Biochemist: The target is the response regulator protein TodT from Gimesia, or possibly one domain of it: MNMDNLFPDIFLIDDDDAIRNSTSALLNSQGISVIQFNSAEDFLSRTDNTIRGCVISDFHMKEGLNGIDLLKRMQMSDYQLPVIIISGSLTEPDKVEAIASGAYAILEKIDLPQCLLKLINAALNETG

The starting nanobody, numbered sequentially along its chain, is: EVQLVESGGGLVQAGGSLRLSCVASGIITSLDYLAWYRQPPGNERDWVATIWRDITDYADSVKGRFTVSRDNAKNTLYLQMNSLEPEDTATYYCWDKEHRIWGQGTLVTVSS

Co-folded model of the target and the binder:
Amino acid sequence: MNMDNLFPDIFLIDDDDAIRNSTSALLNSQGISVIQFNSAEDFLSRTDNTIRGCVISDFHMKEGLNGIDLLKRMQMSDYQLPVIIISGSLTEPDKVEAIASGAYAILEKIDLPQCLLKLINAALNETG
Amino acid sequence: EVQLVESGGGLVQAGGSLRLSCVASGIITSLDYLAWYRQPPGNERDWVATIWRDITDYADSVKGRFTVSRDNAKNTLYLQMNSLEPEDTATYYCWDKEHRIWGQGTLVTVSS
């Protein structure tokens, strides 16, 4: 049995309802299965280290944990899947810290239209 | 081999409700990621709703009106459709990610 079929391809975390919903709809239309969360806390409370696939998370979330906090929590809890961080503008220190905290990749929002699907496919092959 | 059979479709007036069922049969090890899609006449198949474990997700066009659920003891996926509109007219399909199979579909027609 292919264990990857037991999970969505993507766990999507973004506190912006409009962006999160449109991203999920686009991915589903391309045959990429998605489950979405409006906060890192919600994701962490409803999953555990047995999940497979890829996490896509916005970096800046208005309340609670940001993308680096998420990376650190996932690392401490021994999650075994790649995390892609998405941001509109990230400082070089934040980029360095995200990678040091285990981010698989950082994707700037300006690059989303050209790069997201290719990056997702690469990340999913790393887990499989 | 796993097989999915949808039922519960039919003709309903706008504002009405229907409940669709999708029963899985055969050699089933698990049914974790399940989804509903619909194909309006003459159009492509569109995603409607997903359930994974206790987490549900919906297309914007159905949010607040449709509810997906399941009964694991009966290997059955449900779609409760309320406040139906003529644009909801479509053949509704269930999809099982684990076994990569589709049902044969059930037609919902919403009259104005």

Structural biologist: All the structures and binding changes here are computed predictions, not measurements.

Biochemist: What does E98A do in the binder's CDR3?

Structural biologist: Glu98 rests against the target's Met1 and Leu6, and its backbone hydrogen-bonds to Asn5. The swap is predicted to boost binding and gives us the working design. Alanine keeps the backbone bond but loses the packing, so the gain may come from removing a charge beside hydrophobic residues.

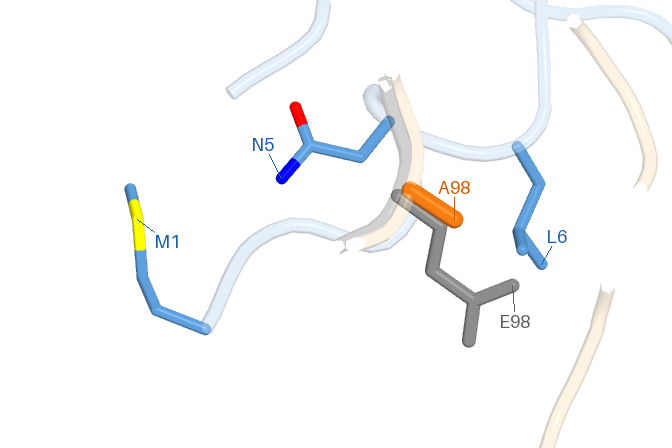
E98A beside the target's Met1, Asn5 and Leu6, with the old side chain gray, the new one orange and target residues blue. Throughout, dashed lines are the polar contacts of just the one model drawn; the text counts only contacts that most of the models share.

Biochemist: And D32G, in CDR1?

Structural biologist: Asp32 only grazes the target's Leu6. This mutant is also predicted to boost binding, so it becomes the working design. Glycine makes the same faint contact, which leaves the gain unexplained, though shedding another charge near Leu6 could help.

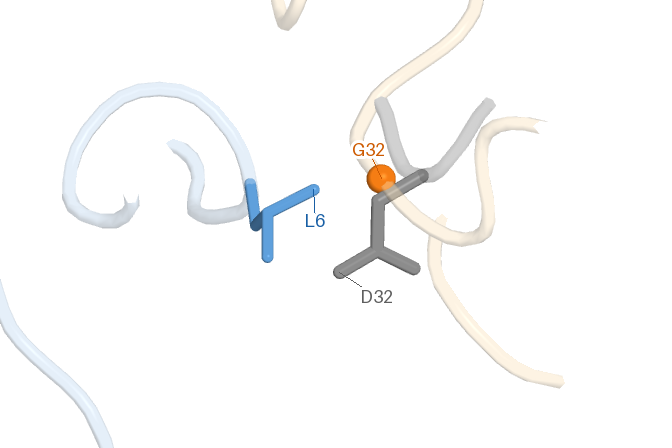
D32G beside the target's Leu6.

Biochemist: What about T29N in the same loop?

Structural biologist: Thr29 has no consistent contact with the target in the working design. Predicted binding is essentially unchanged, and threonine stays. Asparagine reaches the target's Leu6, but the binder's Thr50 loses contact with target Ile35, perhaps cancelling any benefit.

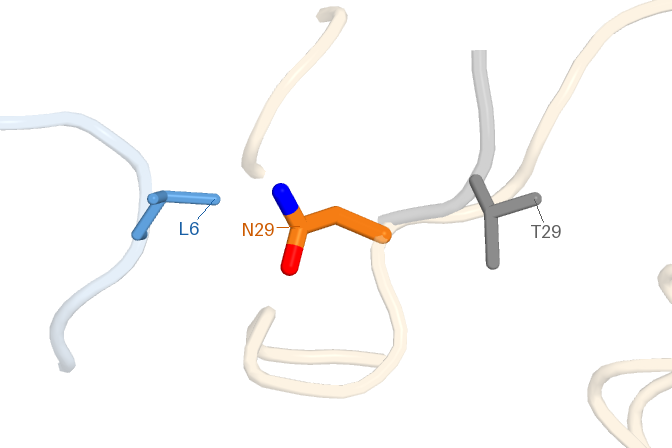
T29N with the target's Leu6.

Biochemist: How does D57R fare in CDR2?

Structural biologist: Asp57 lies against the target's Ile35 and Gln36 and hydrogen-bonds to the Gln36 backbone. Arginine is predicted to diminish binding sharply and is dropped. The mutant has no reliable placement on the target. A short carboxylate can accept a backbone hydrogen bond, which a long, positive side chain probably cannot replace.

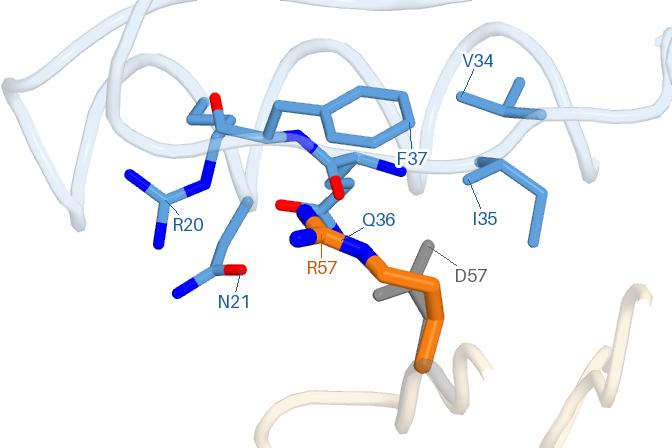
D57R laid onto the working design's pose, near target residues including Val34, Ile35 and Gln36.

Biochemist: Suppose we combine G32A+Y33D+T50I?

Structural biologist: Gly32 brushes the target's Leu6. Tyr33, also in CDR1, packs against target Pro8, Ser33 and Ile35 and hydrogen-bonds to the Val34 backbone, while Thr50 in CDR2 touches Ile35. The combination is predicted to diminish binding greatly, so none is kept. Its binding mode is uncertain. Replacing a well-packed ring with a small acid is the likeliest cause, but the swaps cannot be separated.

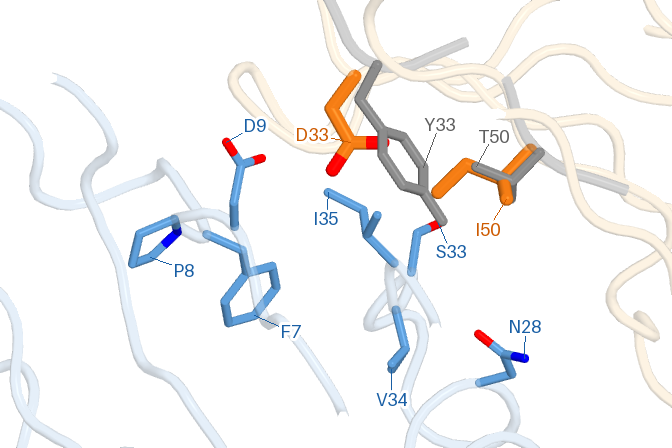
Y33D and T50I near target residues including Pro8, Ser33, Val34 and Ile35.

Biochemist: What happens with K97W in CDR3?

Structural biologist: Lys97 forms a salt bridge with the target's Asp9, hydrogen-bonds to Ser33 and the Phe7 backbone, and lies against Asn5. Tryptophan is predicted to diminish binding severely, and lysine stays. No dependable pose emerges, plausibly because a bulky, neutral ring cannot reproduce that polar network.

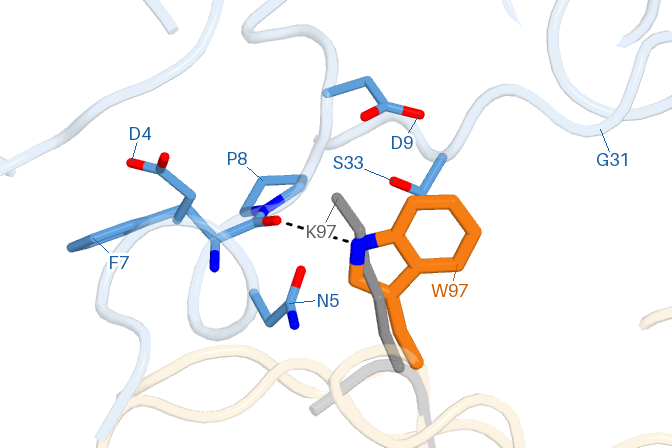
K97W among target residues including Asn5, Phe7, Asp9 and Ser33.

Biochemist: And K97L?

Structural biologist: It replaces the same lysine, with the same links to the target's Asp9, Ser33 and Phe7. Again the swap is predicted to diminish binding steeply and is discarded. Leucine only skims target Asn5, Phe7, Pro8 and Ser33, and the binder's Thr50 leaves Ile35. Both replacements lack lysine's charged amino group, suggesting that its loss matters more than bulk.

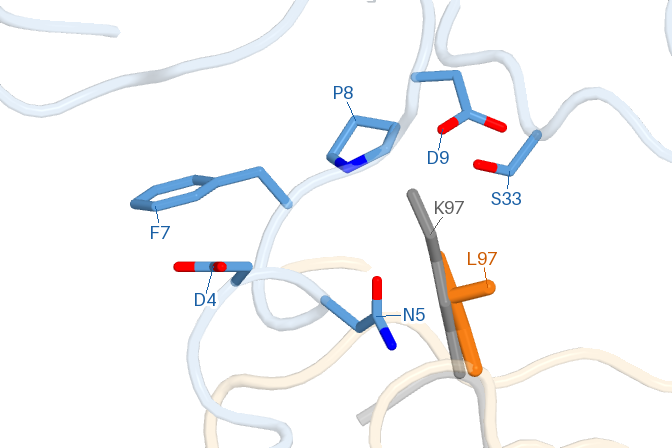
K97L near target residues including Phe7, Pro8, Asp9 and Ser33.

Biochemist: What does A98K do next door?

Structural biologist: Ala98 sits in light contact with the target's Met1, Asn5 and Leu6. Lysine is predicted to diminish binding, so alanine remains. The new residue packs against Asn5 and Leu6 and makes a backbone hydrogen bond to Asn5. However, the binder's Lys97 loses its Asn5 contact and trades its hydrogen bond to target Ser33 for simple packing. Charge of either sign seems unwelcome at 98.

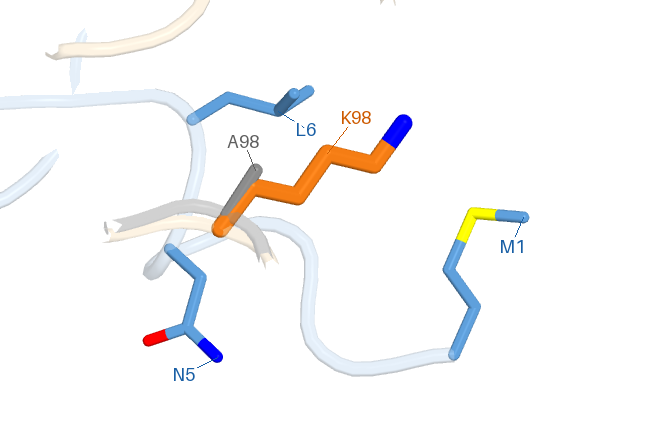
A98K beside the target's Met1, Asn5 and Leu6.

Biochemist: How about I28F+L31R+A98L?

Structural biologist: In CDR1, neither Ile28 nor Leu31 holds a steady target contact, and Ala98 has just those light touches. Together the swaps are predicted to boost binding, and all three enter the working design. Phe28 still has no steady contact and Arg31 grazes target Leu6, while Leu98 nestles against Met1, Met3, Asn5 and Leu6. That largely hydrophobic packing is a plausible explanation, although this mutant cannot assign credit to one swap.

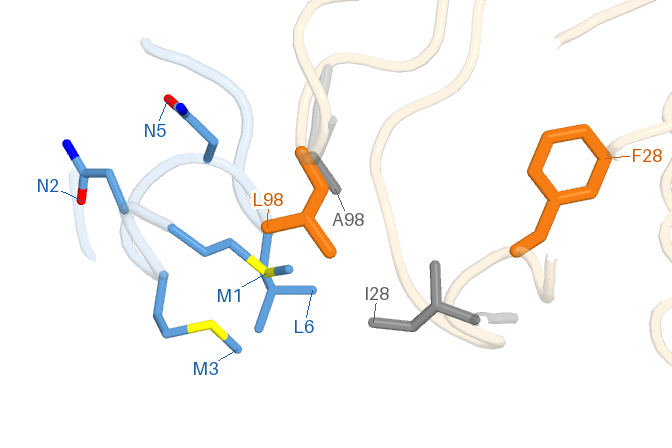
A98L and I28F, with target residues including Met1, Met3, Asn5 and Leu6.

Biochemist: What comes of I55L in CDR2?

Structural biologist: Ile55 packs against the target's Ile35, Phe37 and Arg46. The swap is predicted to leave binding about level and is not adopted. Leucine meets the same three residues, and the binder's Lys97 adds packing against target Ser33. Either branched hydrophobic side chain apparently fits.

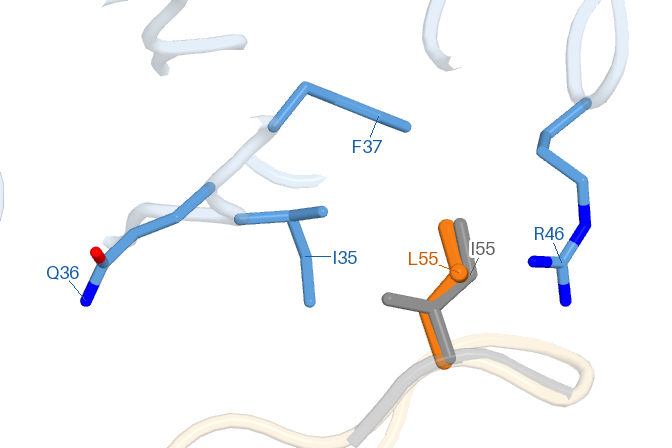
I55L with the target's Ile35, Gln36, Phe37 and Arg46.

Biochemist: And G32P+D54T+R100I?

Structural biologist: Gly32 brushes the target's Leu6, Asp54 in CDR2 forms a salt bridge with Arg46, and Arg100 in CDR3 grazes Asn5. This set is predicted to diminish binding heavily and is left behind. Its placement is too uncertain for reading contacts. Proline could distort CDR1, and threonine cannot make the salt bridge, but their shares are unknown.

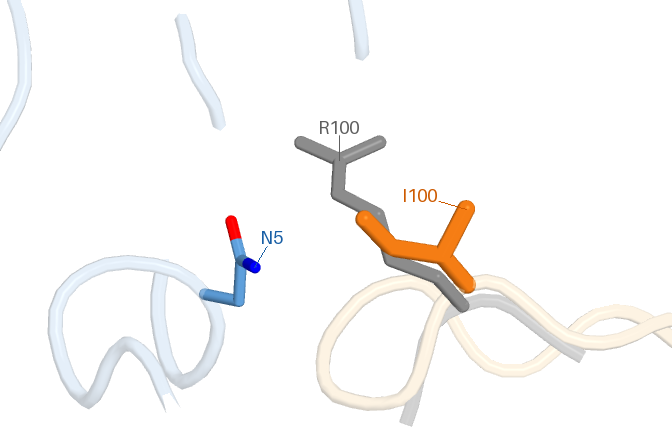
R100I laid onto the working design's pose, beside the target's Asn5.

Biochemist: What does Y33W change?

Structural biologist: Tyr33 covers the target's Pro8, Ser33 and Ile35 and bonds to the Val34 backbone. Predicted binding hardly moves, so tyrosine stays. Tryptophan preserves all those contacts, suggesting that either large aromatic with a hydrogen-bond donor serves. The binder's framework Tyr37 gains a hydrogen bond to the target's Asn28 backbone, and its Trp47 gains contacts with Ala25 and Ser29, while binder Trp52 loses target Ile51.

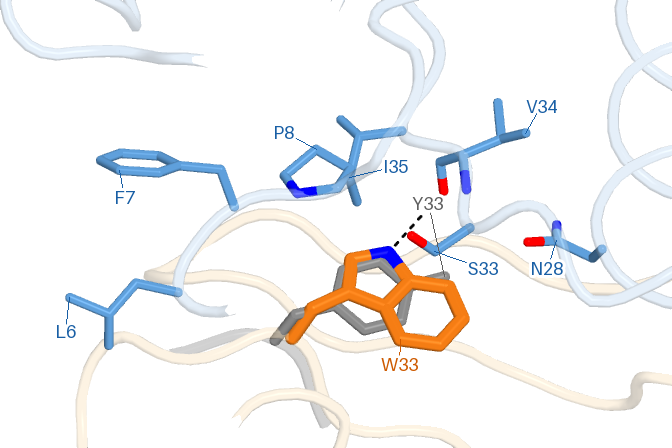
Y33W among target residues including Pro8, Ser33, Val34 and Ile35.

Biochemist: How does R31I+D54E+R100Q compare?

Structural biologist: Arg31 and Arg100 lightly touch the target's Leu6 and Asn5, respectively, and Asp54 pairs with Arg46. No appreciable change in binding is predicted, and the working design stands. Ile31 packs against Leu6, Glu54 merely brushes Arg46, and Gln100 grazes Asn5. Either the added packing offsets the lost salt bridge, or neither matters much.

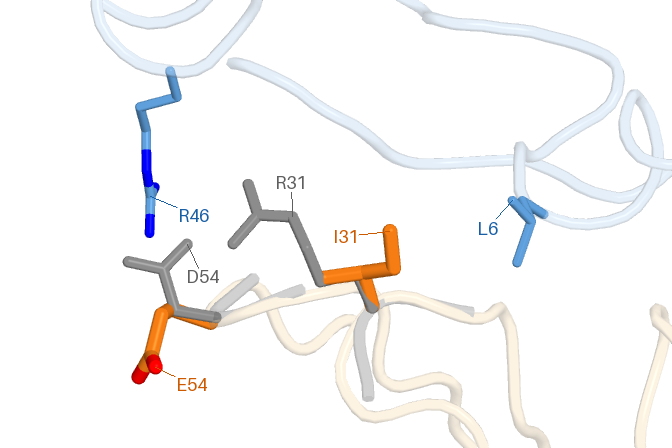
D54E and R31I with the target's Arg46 and Leu6.

Biochemist: And R100K by itself?

Structural biologist: Arg100 has only that marginal contact with the target's Asn5. The swap is predicted to be about neutral for binding, and arginine is retained. Lysine is just as peripheral, so there is probably little to gain or lose, even though the binder's Lys97 adds packing against target Ser33.

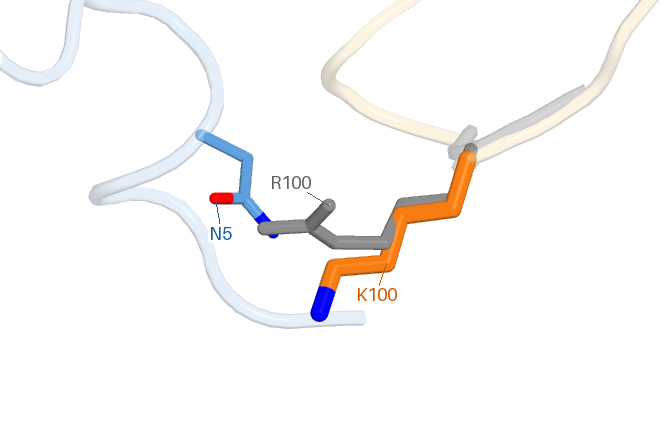
R100K beside the target's Asn5.

Biochemist: What about W52F+R53N+L98W?

Structural biologist: Trp52 in CDR2 hydrogen-bonds to the target's Leu6 backbone and packs among Phe7, Pro8, Phe11, Ile35, Thr47 and Ile51. Arg53 skims target Phe7, Arg46, Asp48, Thr50 and Ile51, and Leu98 sits against the target's N-terminus. The mutant is predicted to diminish binding drastically and is not kept. It has no trustworthy pose. Phenylalanine lacks the indole's hydrogen-bond donor and some of its surface, while Trp98 might crowd its neighbors, but no single swap can be blamed.

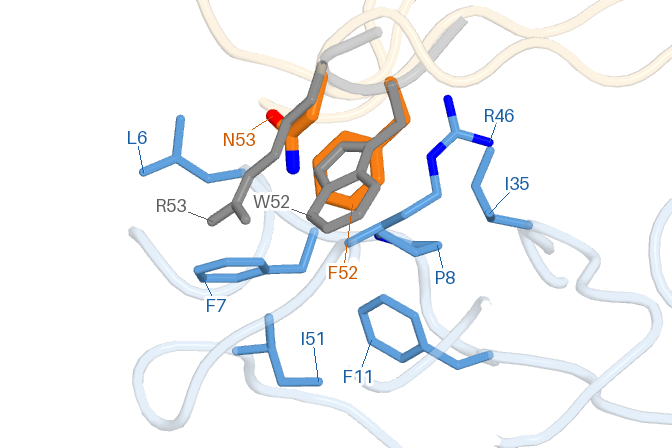
W52F and R53N laid onto the working design's pose, near target residues including Leu6, Phe7, Phe11 and Ile51.

Biochemist: And L98R?

Structural biologist: Leu98 packs against the target's Met1, Met3, Asn5 and Leu6. Arginine is predicted to diminish binding, so leucine stays. Arg98 makes a backbone hydrogen bond to Asn5 and still touches Asn5 and Leu6, but loses both methionines. As with glutamate and lysine, a charged side chain seems poorly matched to this greasy patch.

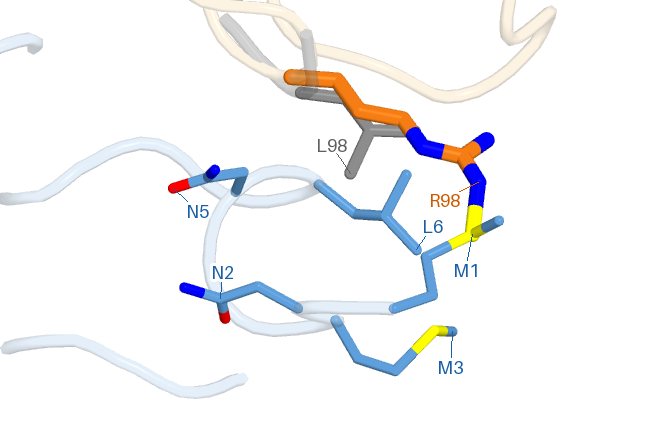
L98R with target residues including Met1, Met3, Asn5 and Leu6.

Biochemist: Which design comes out best overall?

Structural biologist: The one carrying I28F+L31R+D32G+E98L relative to the start. Together these swaps are predicted to boost binding greatly, and the modelled interface is confident. Its sequence is: EVQLVESGGGLVQAGGSLRLSCVASGIFTSRGYLAWYRQPPGNERDWVATIWRDITDYADSVKGRFTVSRDNAKNTLYLQMNSLEPEDTATYYCWDKLHRIWGQGTLVTVSS

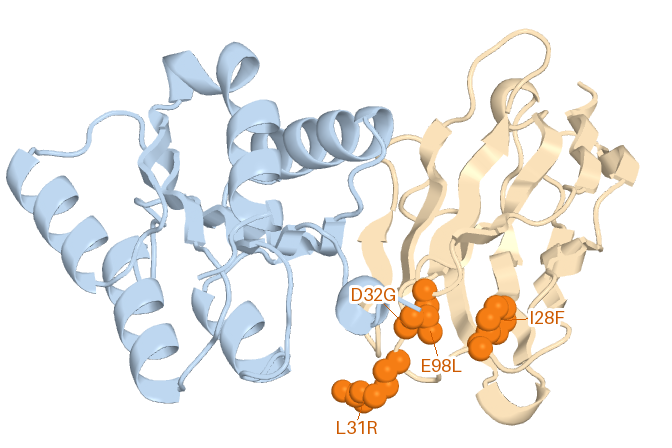
The whole final complex, with the target pale blue, the binder pale orange and side chains that differ from the start as orange spheres.

Biochemist: So what does this target want from a binder?

Structural biologist: The predictions favor a hydrophobic core with well-placed polar anchors. Binder Trp52 and either tyrosine or tryptophan at 33 cover the surface around target Pro8 and Ile35 and hydrogen-bond to its backbone. Isoleucine or leucine at 55 suits target Ile35 and Phe37. At 98, a nonpolar residue such as leucine suits the target's N-terminal methionines and Leu6, and nearby glycine is preferred to aspartate at 32.

The favored anchors are binder Lys97, paired with target Asp9, and binder Asp57, bonded to the Gln36 backbone. The salt bridge from binder Asp54 to target Arg46 looks less essential. Framework Trp47 touches target Asn28, and framework Asp60 and Lys63 bond to Asn21, though their importance is untested. Binder positions 29, 31 and 100 appear more forgiving.

The predictions argue against charge at 98, hydrophobic replacements at 97 and arginine at 57. Shrinking the aromatics at 33 or 52 also looks risky, although that evidence comes only from combined swaps.